# Designing a minibinder against a PIN domain protein

The target was a PIN domain protein from Burkholderiaceae, possibly one domain of a longer chain, and the binder was a helical miniprotein of 84 residues.

Target sequence: MIGLDTNVLVRYFAQDDKVQSARATALIESLSVETPGYVTQVALVELVWVMTRAYSAAREDVATIIEALLRAKDFSVENSEVVWKALKVFASTKAASLIA

Starting binder: SSSSSEEKAAAILLGIFFGMHELASILEKKKNGEEDEEVEEEEEEVKEFLKEQKEKLKENPGGDFSFLSEEELEKLIKFIEELL

Here is the predicted structure of the unmutated complex.
Amino acid sequence: MIGLDTNVLVRYFAQDDKVQSARATALIESLSVETPGYVTQVALVELVWVMTRAYSAAREDVATIIEALLRAKDFSVENSEVVWKALKVFASTKAASLIA
Amino acid sequence: SSSSSEEKAAAILLGIFFGMHELASILEKKKNGEEDEEVEEEEEEVKEFLKEQKEKLKENPGGDFSFLSEEELEKLIKFIEELL
């Protein structure tokens, strides 16, 4: 199991740097069911922040990224059931009702 | 049961996701010159909400988030503090 840090994940999803994004893609494509990539809660939270703050990801884009990580057989998300529960509500719930 | 603990953990994680998304939106408005009393009030409210999620993490480090090591939990708390 290979730990995937936030920088690798950002380069992979944003595809914003020719060299670094290609390296991130190559690393992720080298993953397998036998050698999956591990995503911690901290890395996931940091990924969401960077994608929203630096890349203006909409709520739907963030949900798509998280779902892709949860569904891919070559990734292992830390405590994925908690993340699934949060994702399902995040995708369907208006932010104002949670903050208010 | 672990189901109840998972629900509490999911609620806190959800709050962090929403709070970060809202804060990013507010900061983009300010960067673009859209700054007034209403925007400042929204920012304060979102930051207070994120602070509440942070305090929930501190209250039960071995409870709802027992799947996180102390080091990982501390990193998460520090990350949220840097947003505030």
């Amino acid at each position: 199991m290979i730990g995937l840090d936030t920088n690798v994940l950002v380069r992979y999803f944003a595809q914003d740097d020719k060299v670094q994004s290609a390296r991130a893609t190559a690393l992720i494509e080298s993953l397998s069911v036998e050698t999956p990539g591990y995503v911690t809660q901290v890395a996931l939270v940091e990924l969401v922040w960077v994608m929203t703050r630096a890349y203006s990801a909409a709520r739907e884009d963030v949900a798509t990224i998280i779902e892709a990580l949860l569904r891919a057989k070559d990734f292992s998300v830390e405590n994925s059931e908690v993340v699934w529960k949060a994702l399902k509500v995040f995708a369907s719930t208006k932010a104002a009702s949670l903050i208010a | 049961s672990s189901s109840s603990s998972e629900e509490k953990a999911a609620a806190i994680l959800l709050g962090i996701f929403f709070g970060m998304h809202e804060l990013a939106s507010i900061l983009e408005k300010k960067k673009n010159g859209e700054e007034d009393e209403e925007v400042e009030e929204e920012e304060e409210e979102v930051k207070e909400f994120l602070k509440e999620q942070k305090e929930k993490l501190k209250e039960n480090p071995g409870g709802d988030f027992s799947f996180l090591s102390e080091e990982e939990l501390e990193k998460l708390i520090k990350f949220i503090e840097e947003l505030l």

The site was mostly helical. It included the target's nonpolar V45, V48, W49, A86 and F90, along with its charged R53, R59, E78 and K85. The binder met it mainly through helix 1, with further contacts from helices 2 and 3 and a loop.

Every structure and outcome here was computed, and none was measured. Each round made replacements in the reference, the best design so far, and was judged against it.

## Round 1: E72→A

E72→A, in binder helix 3, was predicted to impair binding. The glutamate had sat near the like charge of target E78, whereas alanine touched target Q41 and V42. The pose shifted, and binder L13 lost target V83 and A86, which may have outweighed any relief from repulsion. The starting design remained the reference.

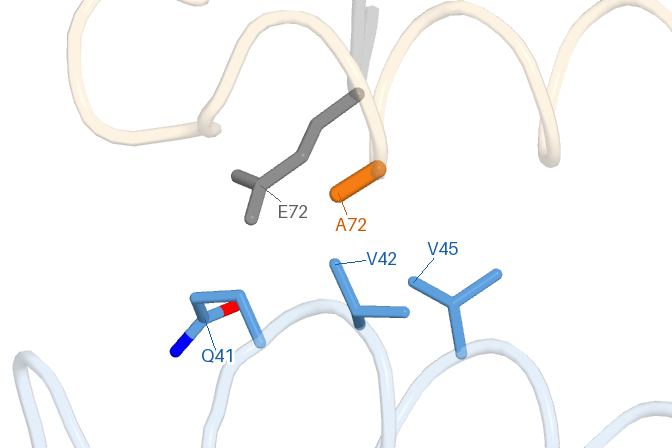
E72→A by target Q41, V42 and V45, with the old binder laid onto the new pose; the old side chain is gray, the new one orange and target residues blue. Throughout, dashed lines are the polar contacts of just the one model drawn; the description keeps to bonds found in a majority of the models.

## Round 2: F18→Y and M20→K

With F18→Y and M20→K in helix 1, the design scored far below the reference and was dropped. F18 had rested against target residues including F90 and L98, and M20 against V45 and W49. The variant could not be docked reliably. Adding a hydroxyl and a charge to these largely nonpolar contacts may have been costly.

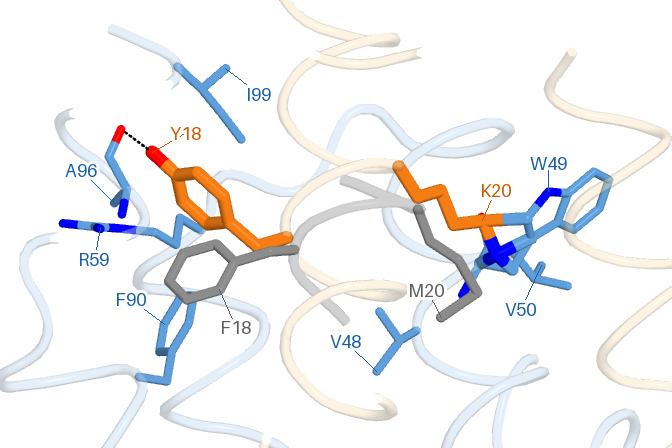
F18→Y and M20→K with target V48, W49, R59 and F90.

## Round 3: F49→I

Predicted affinity increased greatly with F49→I in helix 2, and this design became the reference. Phenylalanine had touched target I99, while isoleucine made no consistent target contact, and helix 1 lost some packing too. The contacts did not explain the gain.

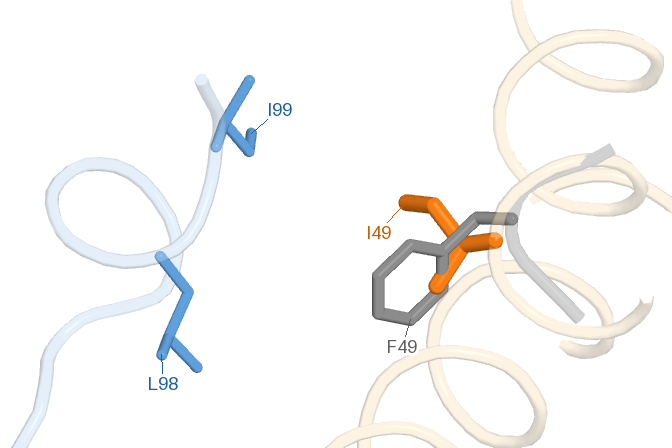
F49→I beside target L98 and I99.

## Round 4: A24→V and E72→A

A24→V with E72→A was predicted to be highly damaging and was discarded. Binder A24 had nestled against target T52 and R53, E72 had been near target E78, and no dependable pose remained. Branched valine may have crowded helix 1, but E72→A had already been unfavorable alone.

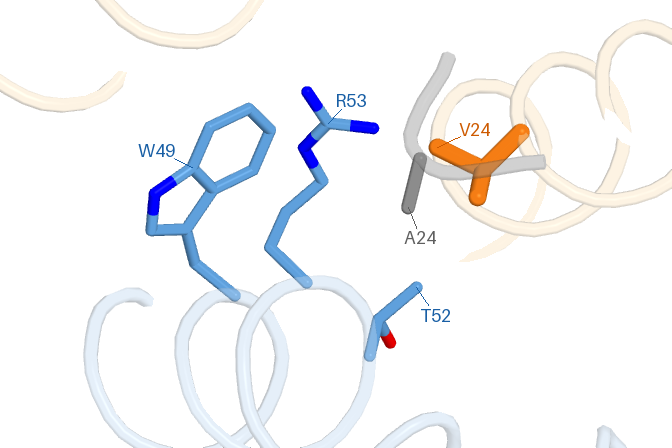
A24→V with target W49, T52 and R53.

## Round 5: E28→R, F67→Y and E72→K

Together, E28→R, F67→Y and E72→K were predicted to improve binding, and all were carried forward. In helix 1, position 28 exchanged a salt bridge with target R53 for hydrogen bonds to target S56 and the T52 backbone. In the loop, Y67 retained packing on target Q41 and N79, reached V82 and hydrogen-bonded to Q41. K72 turned a like-charge pairing with target E78 into a salt bridge. Any of these could have contributed.

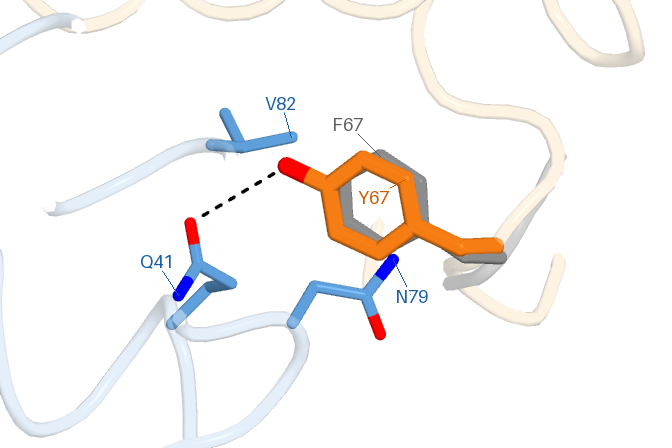
F67→Y with target Q41, N79 and V82.

## Round 6: F18→I and M20→V

The pair F18→I and M20→V was predicted to be tolerated, leaving the reference unchanged. Position 18 gave up target A95, kept A96 and I99, and picked up R59, F90 and T93. The shorter V20 lost target V45 but held V48 and W49. Unlike the pair in round 2, both side chains stayed nonpolar, which may explain the tolerance.

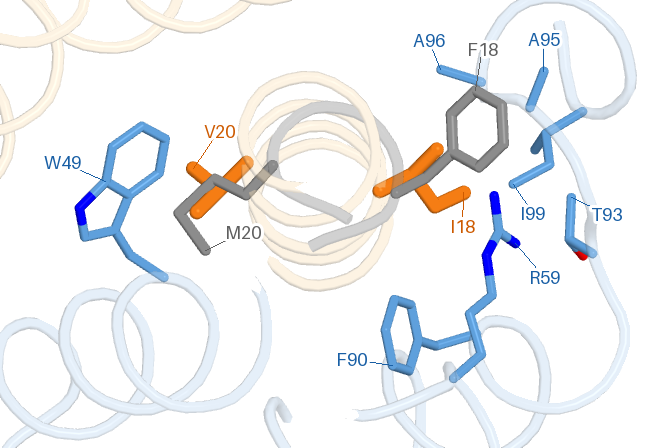
F18→I and M20→V with target W49, R59, F90 and I99.

## Round 7: A10→D, F18→W and H21→E

Predicted affinity decreased sharply with A10→D, F18→W and H21→E, which were not kept. A10 had touched target K85, and F18 had lain on target A95, A96 and I99. H21 had hydrogen-bonded to the backbone of target A57 and R59. No convincing complex emerged. Losing those bonds, adding bulk or burying charge could each have been responsible.

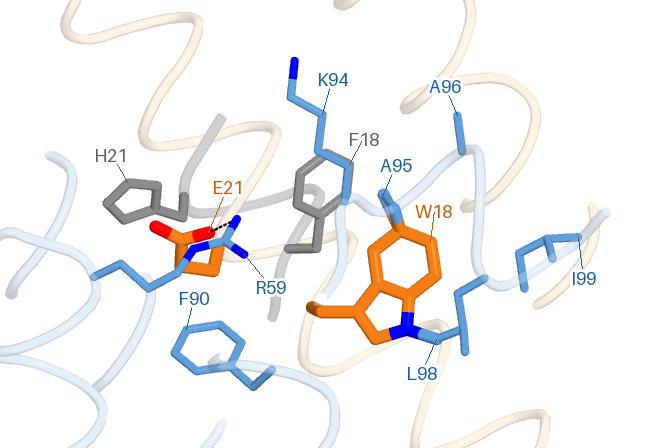
F18→W and H21→E with target R59, F90, A95 and I99.

## Round 8: H21→S and L23→P

H21→S with L23→P was predicted to impair binding severely, so the reference stood. The binder's placement became uncertain. Serine was probably too short for the histidine's bonds to the target backbone. Proline, replacing a leucine that had leaned on target W49, lacks an amide hydrogen and may have disrupted helix 1.

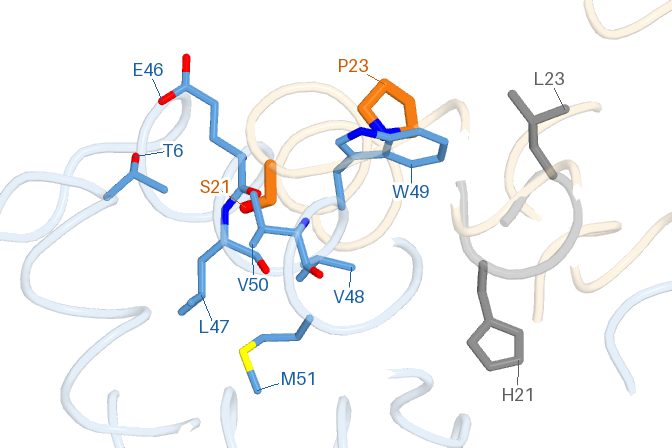
H21→S and L23→P laid onto the earlier design's pose, with target V48, W49 and V50.

## Round 9: F18→I, M20→V and K72→E

The combination of F18→I, M20→V and K72→E scored about level with the reference and did not replace it. I18 lay against target F90 in place of A95, A96 and I99, and V20 again held target V48 and W49. E72 only grazed target T40 and V42, suggesting that the lost salt bridge to E78 had mattered little.

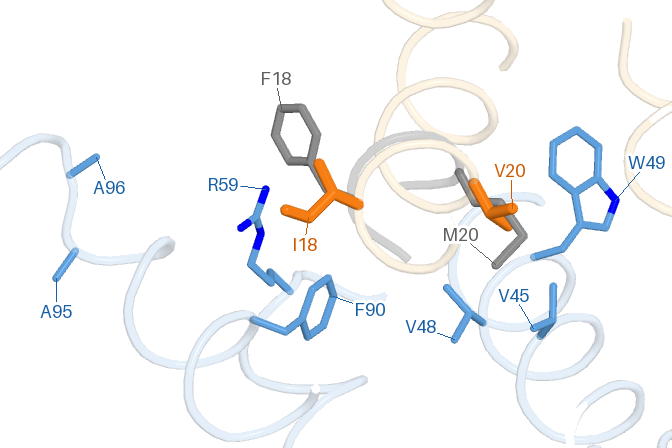
F18→I and M20→V with target V45, V48, W49 and F90.

## Round 10: L13→R, L27→Q and L68→W

A design carrying L13→R, L27→Q and L68→W scored far below the reference and was set aside. L13 had covered target V83 and A86, L27 had touched target R53, and the loop's L68 had met target Q41. The variant found no reliable binding position. Arginine seemed ill suited to a nonpolar patch, although its effect was not isolated.

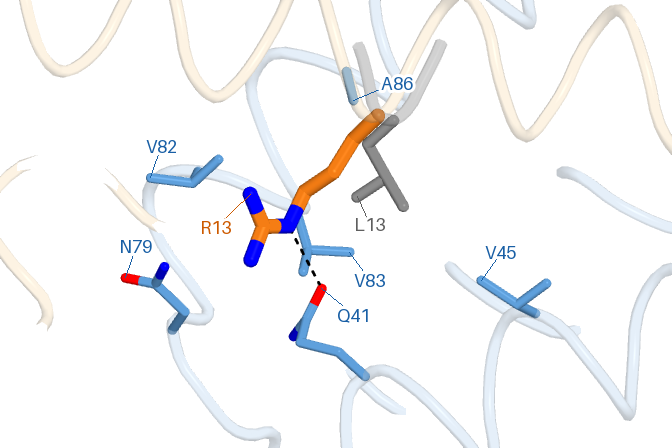
L13→R with target V82, V83 and A86.

## Round 11: L27→D, K72→T and K75→W

Predicted affinity decreased with L27→D, K72→T and K75→W, and none was retained. D27 replaced packing on target R53 with a salt bridge, while T72 lost the bridge to target E78 and merely brushed V42. In helix 3, W75 extended lysine's contact with target V42 to V45 and E46. However, binder I16, L23 and Y67 lost packing on target V45, W49 and Q41, respectively. The new contacts may have come at the expense of existing ones.

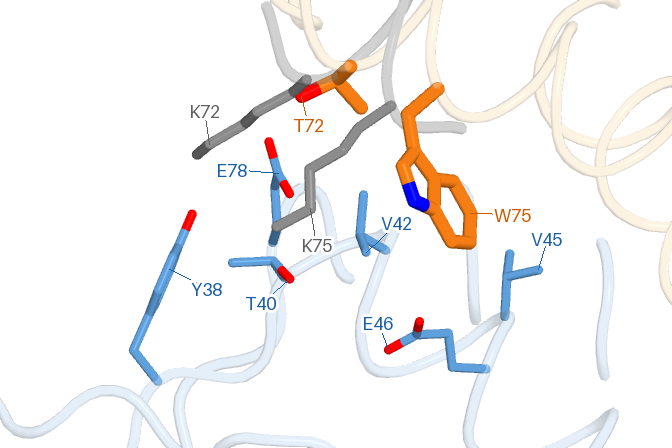
K75→W and K72→T with target V42, V45, E46 and E78.

## Round 12: K31→D and L68→M

K31→D with L68→M was predicted to be advantageous and gave the new reference. In helix 1, K31 had made no stable target contact, whereas aspartate formed a salt bridge with target R53. M68 preserved the contact with target Q41, and binder L14 and F17 gained packing on target A86. Charge complementarity was a plausible cause, but neither replacement was tested alone.

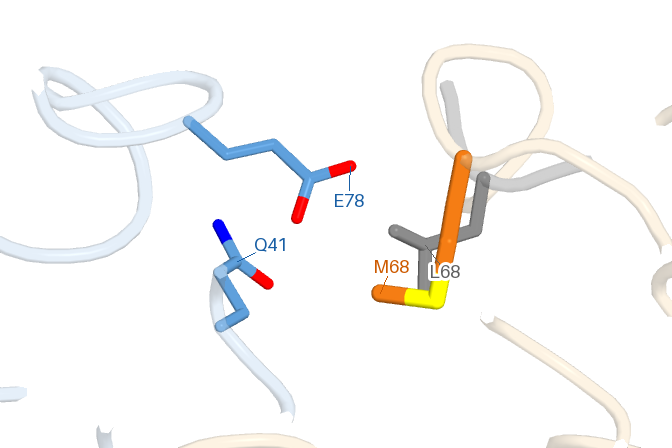
L68→M with target Q41 and E78.

## Round 13: L13→D

L13→D was predicted to be very damaging and was rejected. Leucine had packed against target V83 and A86, and with aspartate no trustworthy pose was found. This single replacement, consistent with round 10, suggested that the patch disfavored charge, since burying a charged group strips away its water.

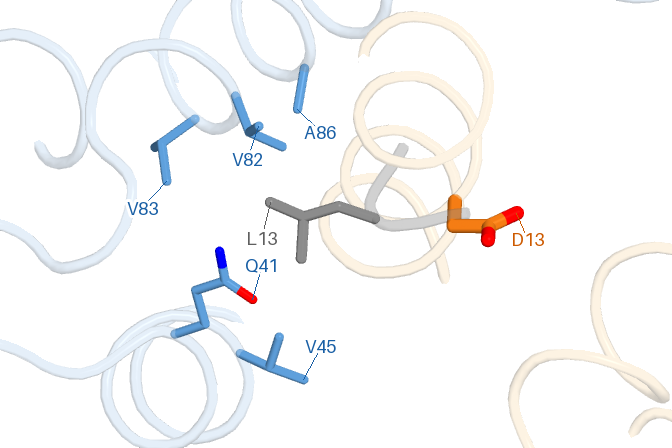
L13→D with target V82, V83 and A86.

## Round 14: E6→W and A9→F

With E6→W and A9→F early in helix 1, the design scored below the reference, which was retained. E6 had touched target V82 near the like charge of E81, and tryptophan lay across E81, V82 and K85. F9 contacted target V82 as alanine had, while binder K75 lost target V42. These changes offered no clear explanation.

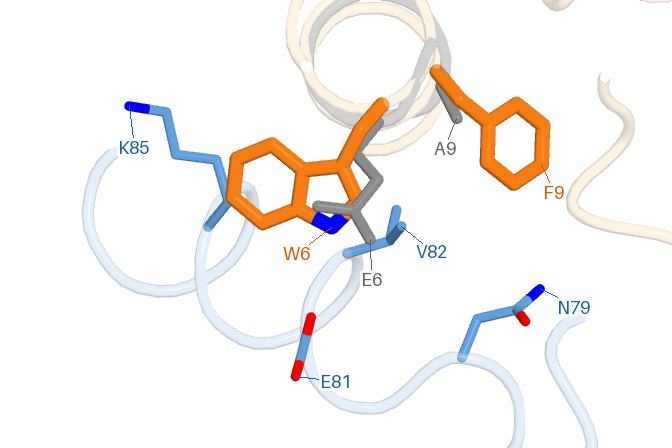
E6→W and A9→F with target E81, V82 and K85.

## Round 15: K72→E

On its own, K72→E was predicted to be tolerated, and the reference kept its lysine. Glutamate touched target V42, giving up lysine's contact with T40 and salt bridge with E78. That bridge therefore appeared dispensable and was unlikely to explain round 5 by itself.

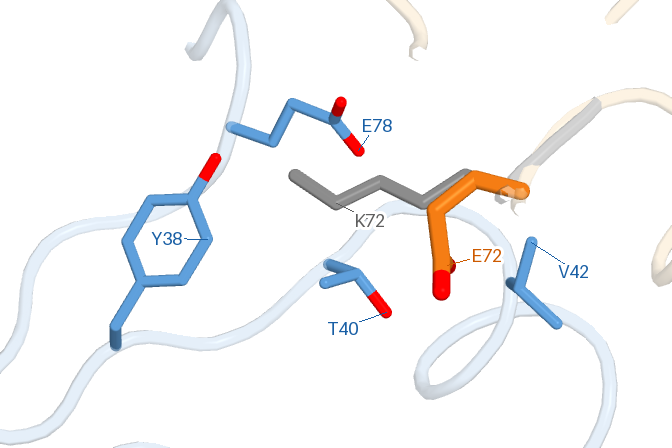
K72→E with target T40, V42 and E78.

## Round 16: L14→F, F17→L and L23→V

Predicted affinity fell steeply with L14→F, F17→L and L23→V, and they were not adopted. F14 kept target A86, V89 and F90 and added T93, while V23 still touched target W49. L17 held target V45, V48 and F90 but no longer reached L44, I66 or A86. An underfilled pocket was a reasonable inference, though the other replacements may have contributed.

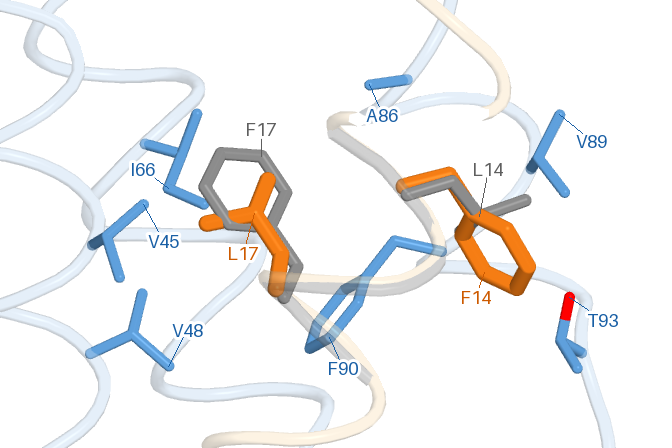
F17→L and L14→F with target V45, V48, I66, A86 and F90.

## The final design

The best design came from round 12 and carried E28→R, K31→D, F49→I, F67→Y, L68→M and E72→K. It scored far above the start, with a confidently predicted interface.

Final binder: SSSSSEEKAAAILLGIFFGMHELASILRKKDNGEEDEEVEEEEEEVKEILKEQKEKLKENPGGDFSYMSEEKLEKLIKFIEELL

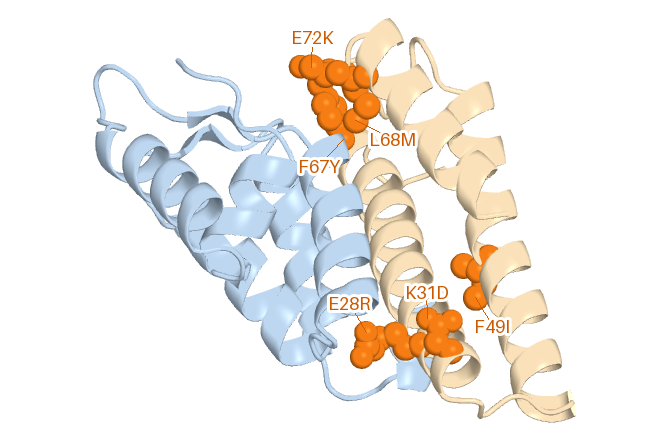
The final complex, with the target pale blue, the binder pale orange and side chains that differ from the start as orange spheres.

## What this target wants

The predictions favored a nonpolar face on binder helix 1: L13 on target V83 and A86, L14 on V89 and F90, and aromatic F17 reaching L44 and I66. Binder H21 supplied hydrogen bonds to the target backbone, small A24 fitted beside target T52, and L23, F79 and L83 lay around target W49. Evidence was most direct for L13, as the others were changed only in groups or not at all.

Binder positions 18 and 20 accepted smaller nonpolar side chains, and position 49 favored isoleucine over phenylalanine. Favored combinations also placed R28 near target S56, D31 opposite target R53, and Y67 and M68 in the loop. Position 72 accepted either charge, although alanine fared worse than glutamate.

The predictions argued against charge at binder position 13 and, less directly, against proline in helix 1, replacing H21, shrinking F17, or adding bulky aromatics at 6, 9 and 75.